User: A tryptophan sits among charged residues on a helical face of maleylpyruvate isomerase from Actinomycetes. How does this antibody Fv meet that target?

Target: MSQPTRAALEWVRDDYEDLVRDADPRHLEAPSHGTRWTNRELLFHMWFGQRIARVMVPVMGGFSRLPAAVSHRYATALTWATAPYEWVNYAGSVAGARFAGLERARRWMARDTDWLLRWGEGASDADLGRGMSVPAGWDPYFQPWMSRAELLTWAPEHYRHHRRQLTLDRP

Starting Fv: VH: EVQLVQSGAEVKKPGASVKVSCKASGFTNPNGKYHWVRQRPGQGLEWIGWIRGGDDSTMFDPKFQGKARITVDASISTAYLELSRLRSDDTAVYYCSRKSLLYWGQGTLVTVSS VL: AVVMTQTPLSLPVTLGQPASISCKSSQSELSEVGEYPLNWFQQRPGQSPKRLIYLLDKLSSGVPDRFSGSGSGTDFTLKISRVEAEDLGVYYCWQHVNKRVTFGQGTKLEIK

Here is the predicted structure of the unmutated complex.
């Protein structure tokens, strides 16, 4: 794993810890900037992106052993589900923030990001080169084909994108 | 209103120790980080370290390891910086800060002179 | 260890004119990540530091829009489009690296 990607993942872990531990309850229920979520819901979603990256590492490993057409058909089928996916993504973050809470998300973020760091540290160039077709319309930072190396870069990019939408830095 | 109020100025002799306090008020989460930063006369900012409330974990700049000790008393929302074996070049204003260096105390002048 | 290098260390200015301050990180591997979360402080004479810019280019609450931040890789810039008397003081860049905080040396903005 490249040093810039390592540094970005380490920053994500440390930044999220501070955001959640320093959060003012009055600001958590305020709307975020440019999303349908409150700050609480957006913070939960920011963790969910890291979990997606962690899950996709073995998924990409499995699909990379199959003909490229298999993952292409799978990604094409998922593109048809873009509207239901967007609803599940929205409602899942609302429900997750409400029922799991940010203290769990904080611990999960630390565990998931540390897992990505350890896996990426031990991964060979061949392991990092494995990839699959993905439904590129589901995230503005997805490409139609993504390697595991690109996935590790995507995770902090997704985090930083949403980090700018938080409105927690008010008095 | 969010505030960080630090203890008053101190005059110390070389070889002594000093303990500077930083009382936080208006913060709804007692478990955040307290940072300590110094500024020697006419010089820039130097980060000393932080303590995380709740678990008392710490991190220090290597040049302060073993010289600085940071503690927190959560019951009174107060962090402390303790410096040992003071030298004349430890003369500085010492600041505390919270919420990723967003909120700053007023600073505490520590003067070390013979 | 990461070093943040500011240039210039002293910047004489004329009121109403633009000013630009550079900050460079010694960690060259960061150039691949794109936008790195860099921050800027302003410290007026006799005052505590004040956060000016965070997350590379976001202005803190109450900071005038004549201030802007930019950069990529290891090279970052703070710009003031029109310097006003209240802008005089010292400006510091800083970032978190490996759970530690690193400051630039500071750039003193002063009248010519």
């Amino acid at each position: 794993m490249s040093q810039p990607t390592r540094a970005a993942l380490e920053w994500v872990r440390d930044d999220y810890e501070d955001l959640v531990r320093d959060a003012d309850p009055r600001h958590l229920e305020a709307p975020s900037h440019g999303t349908r979520w409150t700050n609480r819901e957006l913070l939960f979603h920011m963790w969910f992106g890291q979990r997606i990256a962690r899950v996709m590492v073995p998924v990409m490993g499995g699909f990379s052993r199959l003909p490229a057409a298999v993952s292409h058909r799978y990604a094409t089928a998922l593109t048809w589900a873009t509207a239901p996916y967007e609803w599940v993504n929205y409602a899942g973050s609302v429900a997750g923030a409400r029922f799991a809470g940010l203290e769990r998300a904080r611990r999960w973020m630390a565990r998931d990001t540390d897992w990505l760091l350890r896996w990426g540290e031990g991964a060979s160039d061949a392991d990092l080169g494995r990839g699959m077709s993905v439904p590129a319309g589901w995230d503005p930072y997805f490409q139609p084909w993504m390697s595991r190396a690109e996935l590790l870069t995507w995770a902090p990019e997704h985090y930083r994108h949403h980090r700018r939408q938080l409105t927690l830095d008010r008095p | 209103e969010v505030q960080l109020v630090q203890s008053g100025a101190e005059v110390k002799k070389p070889g002594a120790s000093v303990k500077v306090s930083c009382k936080a008020s208006g913060f709804t989460n007692p478990n955040g980080k307290y940072h300590w930063v110094r500024q020697r006369p006419g010089q820039g900012l130097e980060w000393i370290g932080w303590i995380r409330g709740g678990d008392d974990s710490t991190m220090f700049d290597p040049k302060f390891q073993g010289k600085a000790r940071i503690t927190v008393d959560a019951s009174i929302s107060t962090a402390y910086l303790e410096l040992s074996r003071l030298r004349s070049d430890d003369t500085a204003v010492y600041y505390c800060s919270r919420k990723s260096l967003l909120y700053w105390g007023q600073g505490t002048l520590v003067t070390v002179s013979s | 260890a990461v070093v943040m290098t500011q240039t210039p260390l002293s910047l004489p200015v004329t009121l109403g004119q633009p000013a630009s301050i550079s900050c460079k990180s010694s960690q060259s591997e960061l150039s691949e990540v794109g936008e790195y979360p860099l921050n800027w402080f302003q410290q007026r004479p006799g005052q505590s530091p004040k956060r000016l810019i965070y997350l590379l280019d976001k202005l803190s609450s109450g900071v005038p829009d004549r201030f802007s931040g930019s950069g990529s890789g290891t090279d970052f810039t703070l710009k003031i489009s029109r310097v006003e008397a209240e802008d005089l003081g010292v400006y510091y860049c800083w970032q978190h690296v490996n759970k530690r905080v690193t400051f630039g040396q500071g750039t003193k903005l002063e009248i010519k």

Advisor: The light chain covers that tryptophan, target Trp11, and nearby Arg160, Arg163 and Arg164, while the heavy chain forms salt bridges with target Asp18 and Arg21. All structures and binding effects here are model predictions, not experimental findings. Numbering is sequential along each chain. Antibody residues are marked heavy-chain or light-chain; the rest are the target's. Each trial is compared with the parent, the best design so far.

User: Would light-chain E29W with N98H be predicted to bind less well than the parent?

Advisor: No, about as well, so neither is kept. In CDR-L1, the glutamate lies against Gln3 and Pro4, and the tryptophan against Pro4 and Ala7, apparently an even trade. Light-chain position 98 only grazes Glu10 either way.

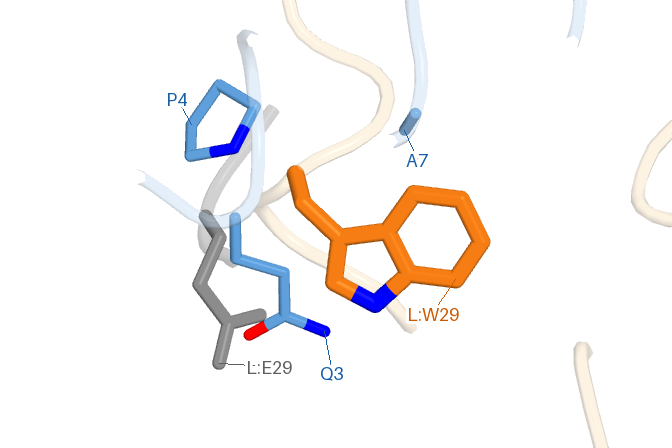
Light-chain E29W near Gln3, Pro4 and Ala7, with the old side chain gray, the new one orange and target residues blue. Throughout, dashed lines are the polar contacts of just the one model drawn; the text follows the consensus of the predictions, so the two can differ.

User: Tag heavy-chain N31Q with K33M as better, worse or a tie.

Advisor: Far worse, by prediction, with no reliable pose. In the parent's CDR-H1, the asparagine only brushes Arg21, but the lysine pairs with Asp18. Neutral methionine cannot form that salt bridge, a plausible cause, though neither mutation is tested alone.

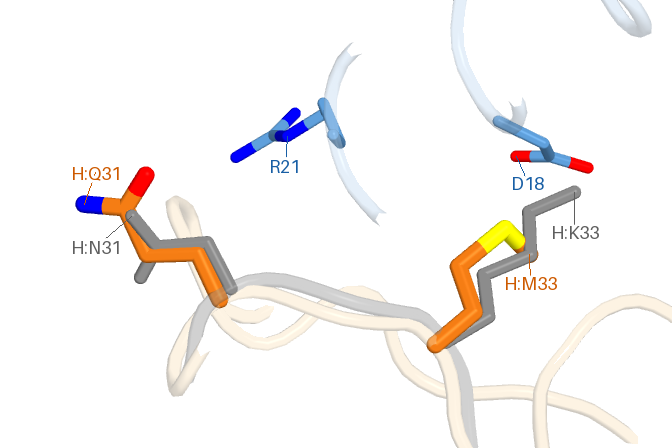
Heavy-chain K33M and N31Q overlaid on the parent's pose, beside Asp18 and Arg21.

User: Is light-chain E32P with K58I an upgrade for binding?

Advisor: No, a large predicted downgrade, and the complex cannot be placed confidently. The parent's glutamate rests on Pro4, and its lysine hydrogen-bonds to the Arg164 backbone. Proline may distort CDR-L1, but either mutation could be responsible.

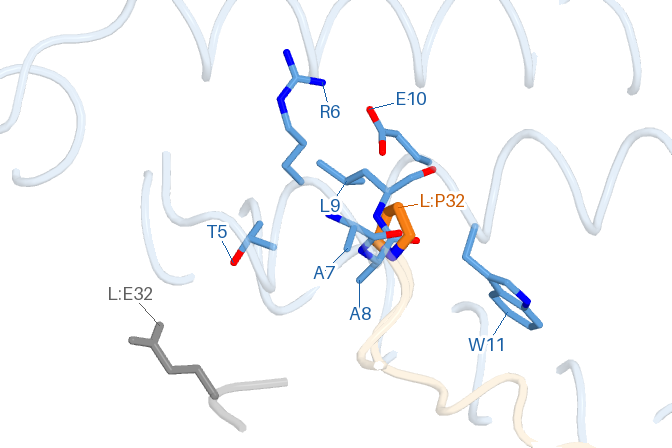
Light-chain E32P overlaid on the parent's pose, near target residues Thr5 through Trp11.

User: Would heavy-chain R52E with light-chain L55I bind less well?

Advisor: Yes, far less well in the prediction, which finds no dependable pose. The CDR-H2 arginine pairs with Asp18, which glutamate would probably repel. The CDR-L2 leucine nestles against Trp11, Arg163 and Arg164, where isoleucine's earlier branching may fit poorly.

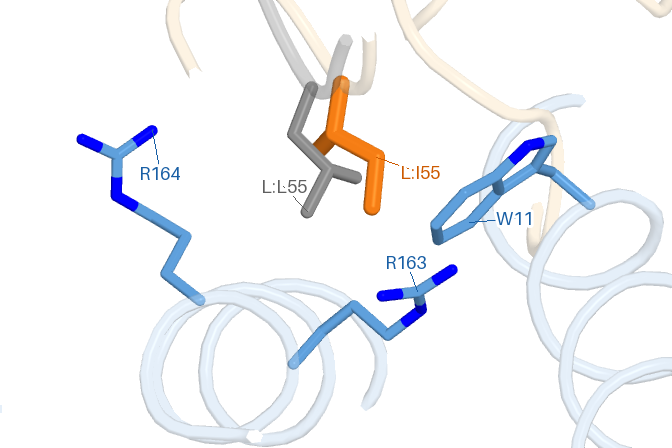
Light-chain L55I overlaid on the parent's pose, beside Trp11, Arg163 and Arg164.

User: Better, worse or a tie for heavy-chain G32F with light-chain E32N?

Advisor: Far worse, as modelled, with the pose unresolved. The glycine lies just beside Arg21 and Asp22, perhaps leaving no room for a ring. Asparagine also shortens the side chain that rests on Pro4.

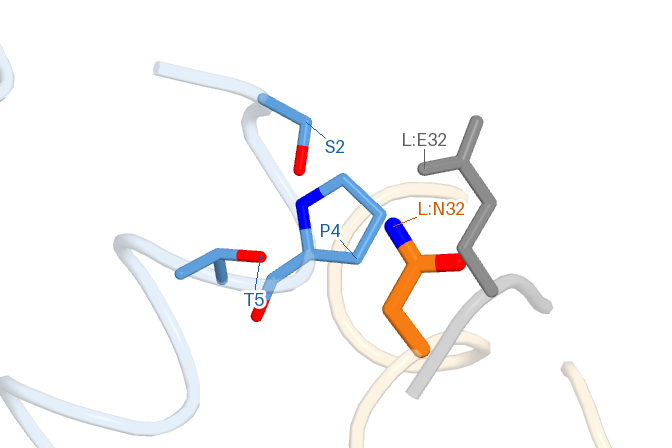
Light-chain E32N overlaid on the parent's pose, near Ser2, Pro4 and Thr5.

User: Is heavy-chain D55T with light-chain K58I an upgrade?

Advisor: Yes, a predicted upgrade, and both enter the parent. Threonine gives up the Arg21 salt bridge and keeps only a glancing contact. Isoleucine trades lysine's backbone hydrogen bond for packing on Arg164, a contact light-chain Leu55 loses. Removing a positive charge beside arginine may help. K58I's presence here also suggests that proline drove the earlier loss.

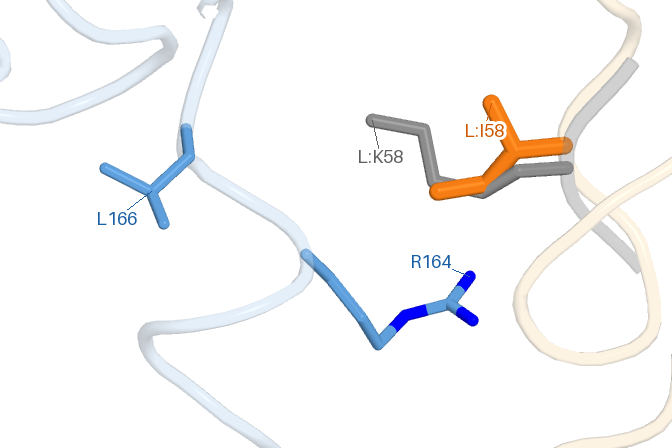
Light-chain K58I beside Arg164 and Leu166.

User: Would heavy-chain K33R with light-chain P37L bind less well?

Advisor: No, about as well by prediction, and the parent stays. Arginine keeps the Asp18 salt bridge and adds one to Asp14, while leucine covers Trp11 as proline does. Losses elsewhere, including heavy-chain Thr28's hydrogen bond to Asp24, may offset the gains.

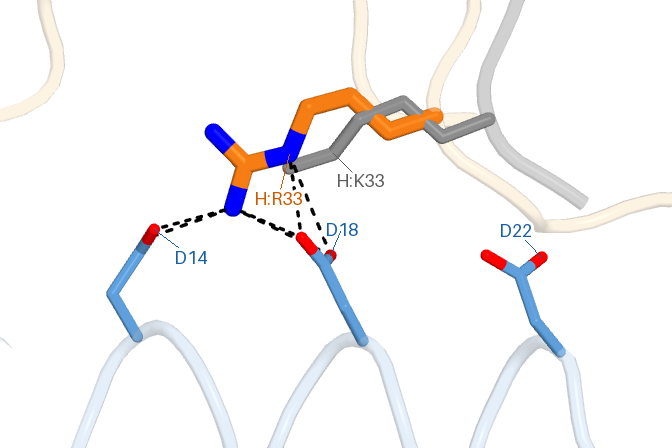
Heavy-chain K33R with Asp14, Asp18 and Asp22.

User: How would you tag heavy-chain K33W with R52Y?

Advisor: Far worse in the model, with no trustworthy pose. In the parent, both side chains pair with Asp18, and the arginine also reaches Glu17. Bulky neutral rings probably serve this acidic patch poorly.

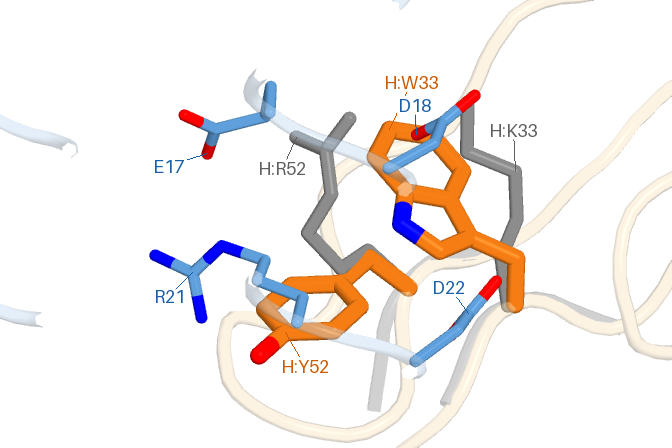
Heavy-chain R52Y and K33W overlaid on the parent's pose, near Glu17, Asp18, Arg21 and Asp22.

User: Is light-chain Y54F with D57S an upgrade?

Advisor: No, a predicted sideways move, so neither is kept. Phenylalanine sits more closely against Asp169 than the framework tyrosine does, while serine replaces the Arg164 salt bridge with a hydrogen bond. A neutral polar partner seems acceptable there.

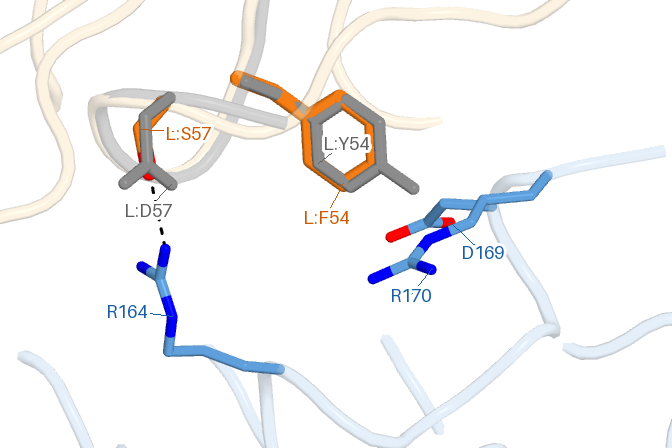
Light-chain Y54F and D57S near Arg164, Asp169 and Arg170.

User: Would heavy-chain K99Q with light-chain S60I bind less well?

Advisor: No, it is expected to bind better, and becomes the parent. In CDR-H3, lysine's hydrogen bond to the Leu168 backbone gives way to glutamine's faint touch on Asp22. Isoleucine grazes Asp169, where serine has no lasting contact. Light-chain Tyr54 now packs on Asp169, while light-chain Arg51 loses its salt bridge to it. These contacts do not clearly explain the gain.

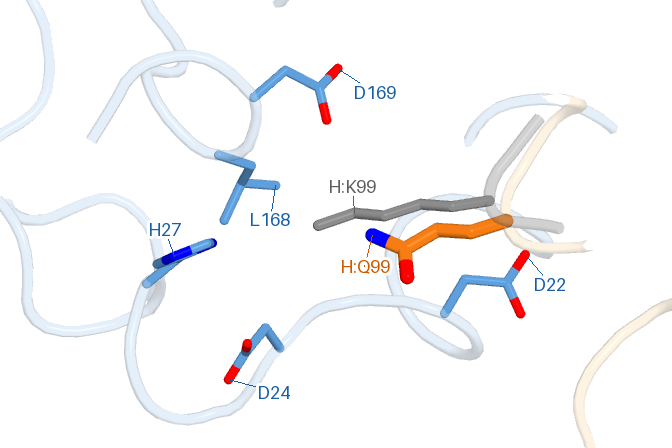
Heavy-chain K99Q near Asp22, Asp24, Leu168 and Asp169.

User: Better, worse or a tie for heavy-chain N31L with light-chain E32D?

Advisor: Worse, by prediction. Leucine leans more fully on Arg21 than asparagine does, but aspartate loses glutamate's hold on Pro4, perhaps because it is shorter. Light-chain Glu35 also displaces light-chain Tyr36 on Arg160.

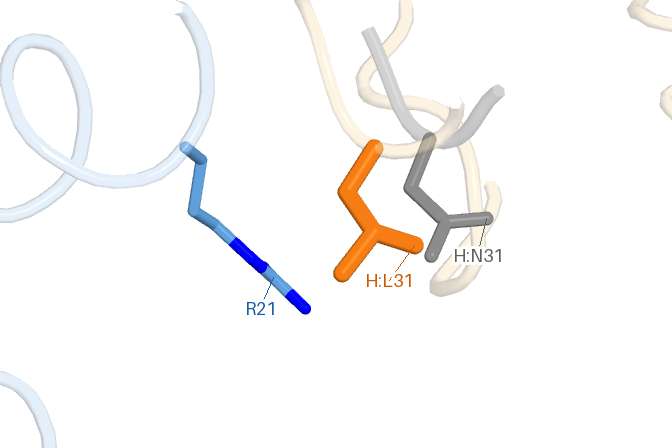
Heavy-chain N31L beside Arg21.

User: Is heavy-chain T55Y with light-chain Y36L an upgrade?

Advisor: No, a predicted downgrade. The new tyrosine packs on Arg21, which threonine only skims. Leucine contacts Trp11 instead of Arg160, and light-chain Val33 leaves Ala8. Those CDR-L1 losses may outweigh the added packing.

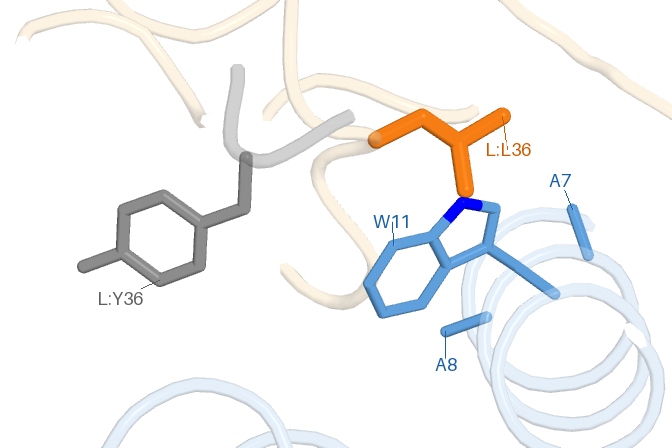
Light-chain Y36L near Ala7, Ala8 and Trp11, with the parent overlaid on the new pose.

User: Would light-chain I60L with N98D bind less well?

Advisor: No, about as well in the model, leaving the parent unchanged. Leucine brushes Asp169 just as isoleucine does, and aspartate drops asparagine's marginal contacts with Glu10 and Asp14. Both positions seem peripheral.

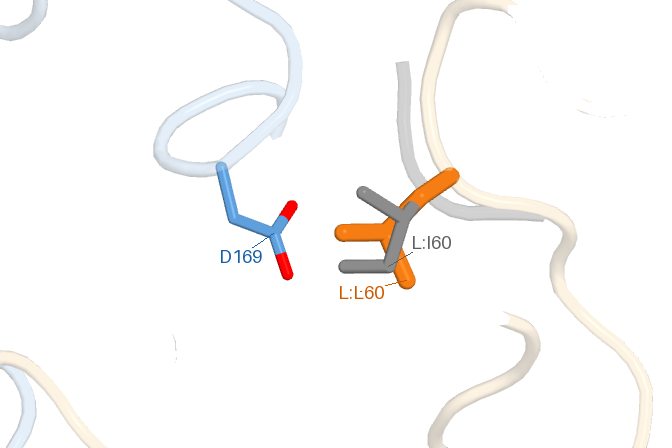
Light-chain I60L beside Asp169.

User: What tag fits light-chain E29V with E32V?

Advisor: Far worse, as computed, and the pose shifts. The first valine loses glutamate's faint contacts around Gln3, and the second moves from Pro4 to Ala7 and Ala8. Light-chain Pro37 and Leu55 both leave Trp11, a loss that new contacts with Arg160 and Asp169 apparently cannot repay.

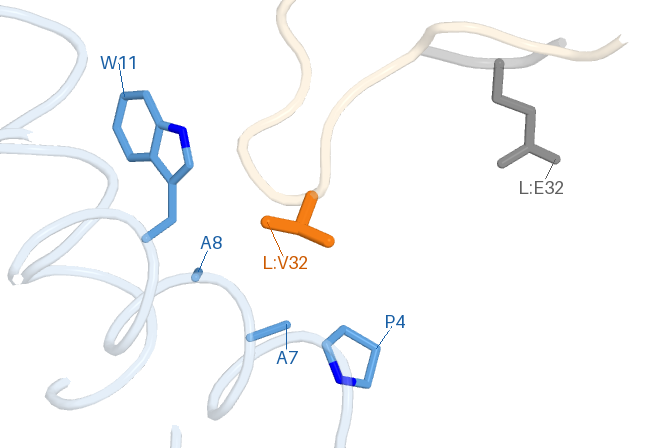
Light-chain E32V near Pro4, Ala7, Ala8 and Trp11, with the parent overlaid on the new pose.

User: Is light-chain Y36N with P37L an upgrade?

Advisor: No, a predicted sideways move, and neither is kept. Asparagine retains tyrosine's packing on Arg160, adds a hydrogen bond to it and reaches Trp11, which leucine covers in proline's place. Light-chain Glu35 gains a salt bridge to Arg160. More contacts do not guarantee a better prediction.

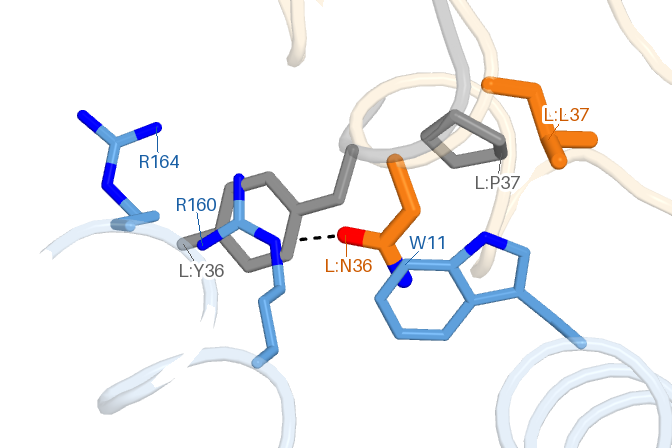
Light-chain Y36N and P37L with Trp11, Arg160 and Arg164.

User: Would heavy-chain S100L with light-chain H96N bind less well?

Advisor: No, it is predicted to bind better, and both are kept. Leucine, like serine, only grazes Asp22. Asparagine keeps histidine's slight contact with Trp11 and loses the one with Asp18. The contacts leave this gain unexplained.

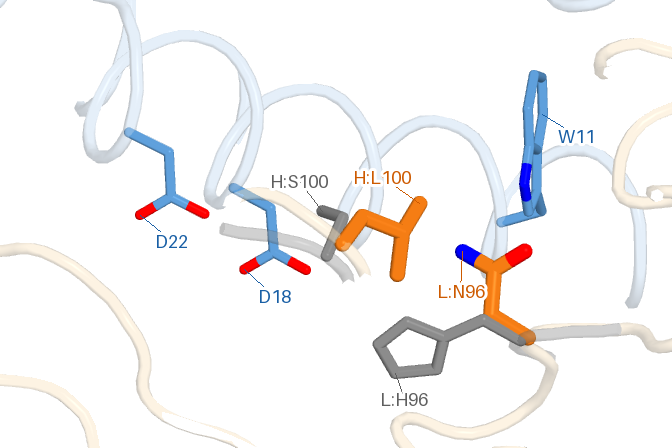
Light-chain H96N and heavy-chain S100L near Trp11, Asp18 and Asp22.

User: Which design is best overall?

Advisor: That one, carrying heavy-chain D55T, K99Q and S100L with light-chain K58I, S60I and H96N. Its predicted binding is far better than the starting design's, with moderate confidence in the interface.

Final Fv: VH: EVQLVQSGAEVKKPGASVKVSCKASGFTNPNGKYHWVRQRPGQGLEWIGWIRGGTDSTMFDPKFQGKARITVDASISTAYLELSRLRSDDTAVYYCSRQLLLYWGQGTLVTVSS VL: AVVMTQTPLSLPVTLGQPASISCKSSQSELSEVGEYPLNWFQQRPGQSPKRLIYLLDILISGVPDRFSGSGSGTDFTLKISRVEAEDLGVYYCWQNVNKRVTFGQGTKLEIK

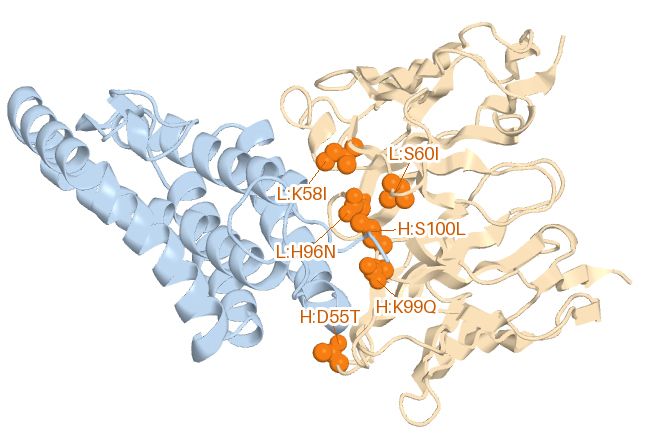
The whole final complex, with the target pale blue, the binder pale orange and side chains that differ from the start as orange spheres.

User: What does this target want from a binder?

Advisor: The predictions favor positive side chains facing the acidic patch around Asp18: lysine or arginine at heavy-chain 33, and arginine at heavy-chain 52. Heavy-chain Thr28 and Asn29 add hydrogen bonds nearby.

They also favor nonpolar cover over Trp11, from light-chain Leu55 and proline or leucine at light-chain 37. Arg160 suits tyrosine or asparagine at light-chain 36. Arg164 suits aspartate or serine at light-chain 57, with isoleucine alongside at light-chain 58.

Because mutations come in pairs, individual roles remain inferences. Still, the predictions argue against removing the positive charges facing Asp18, uncovering Trp11, or replacing light-chain Glu32, since every variant that changes that glutamate fares worse.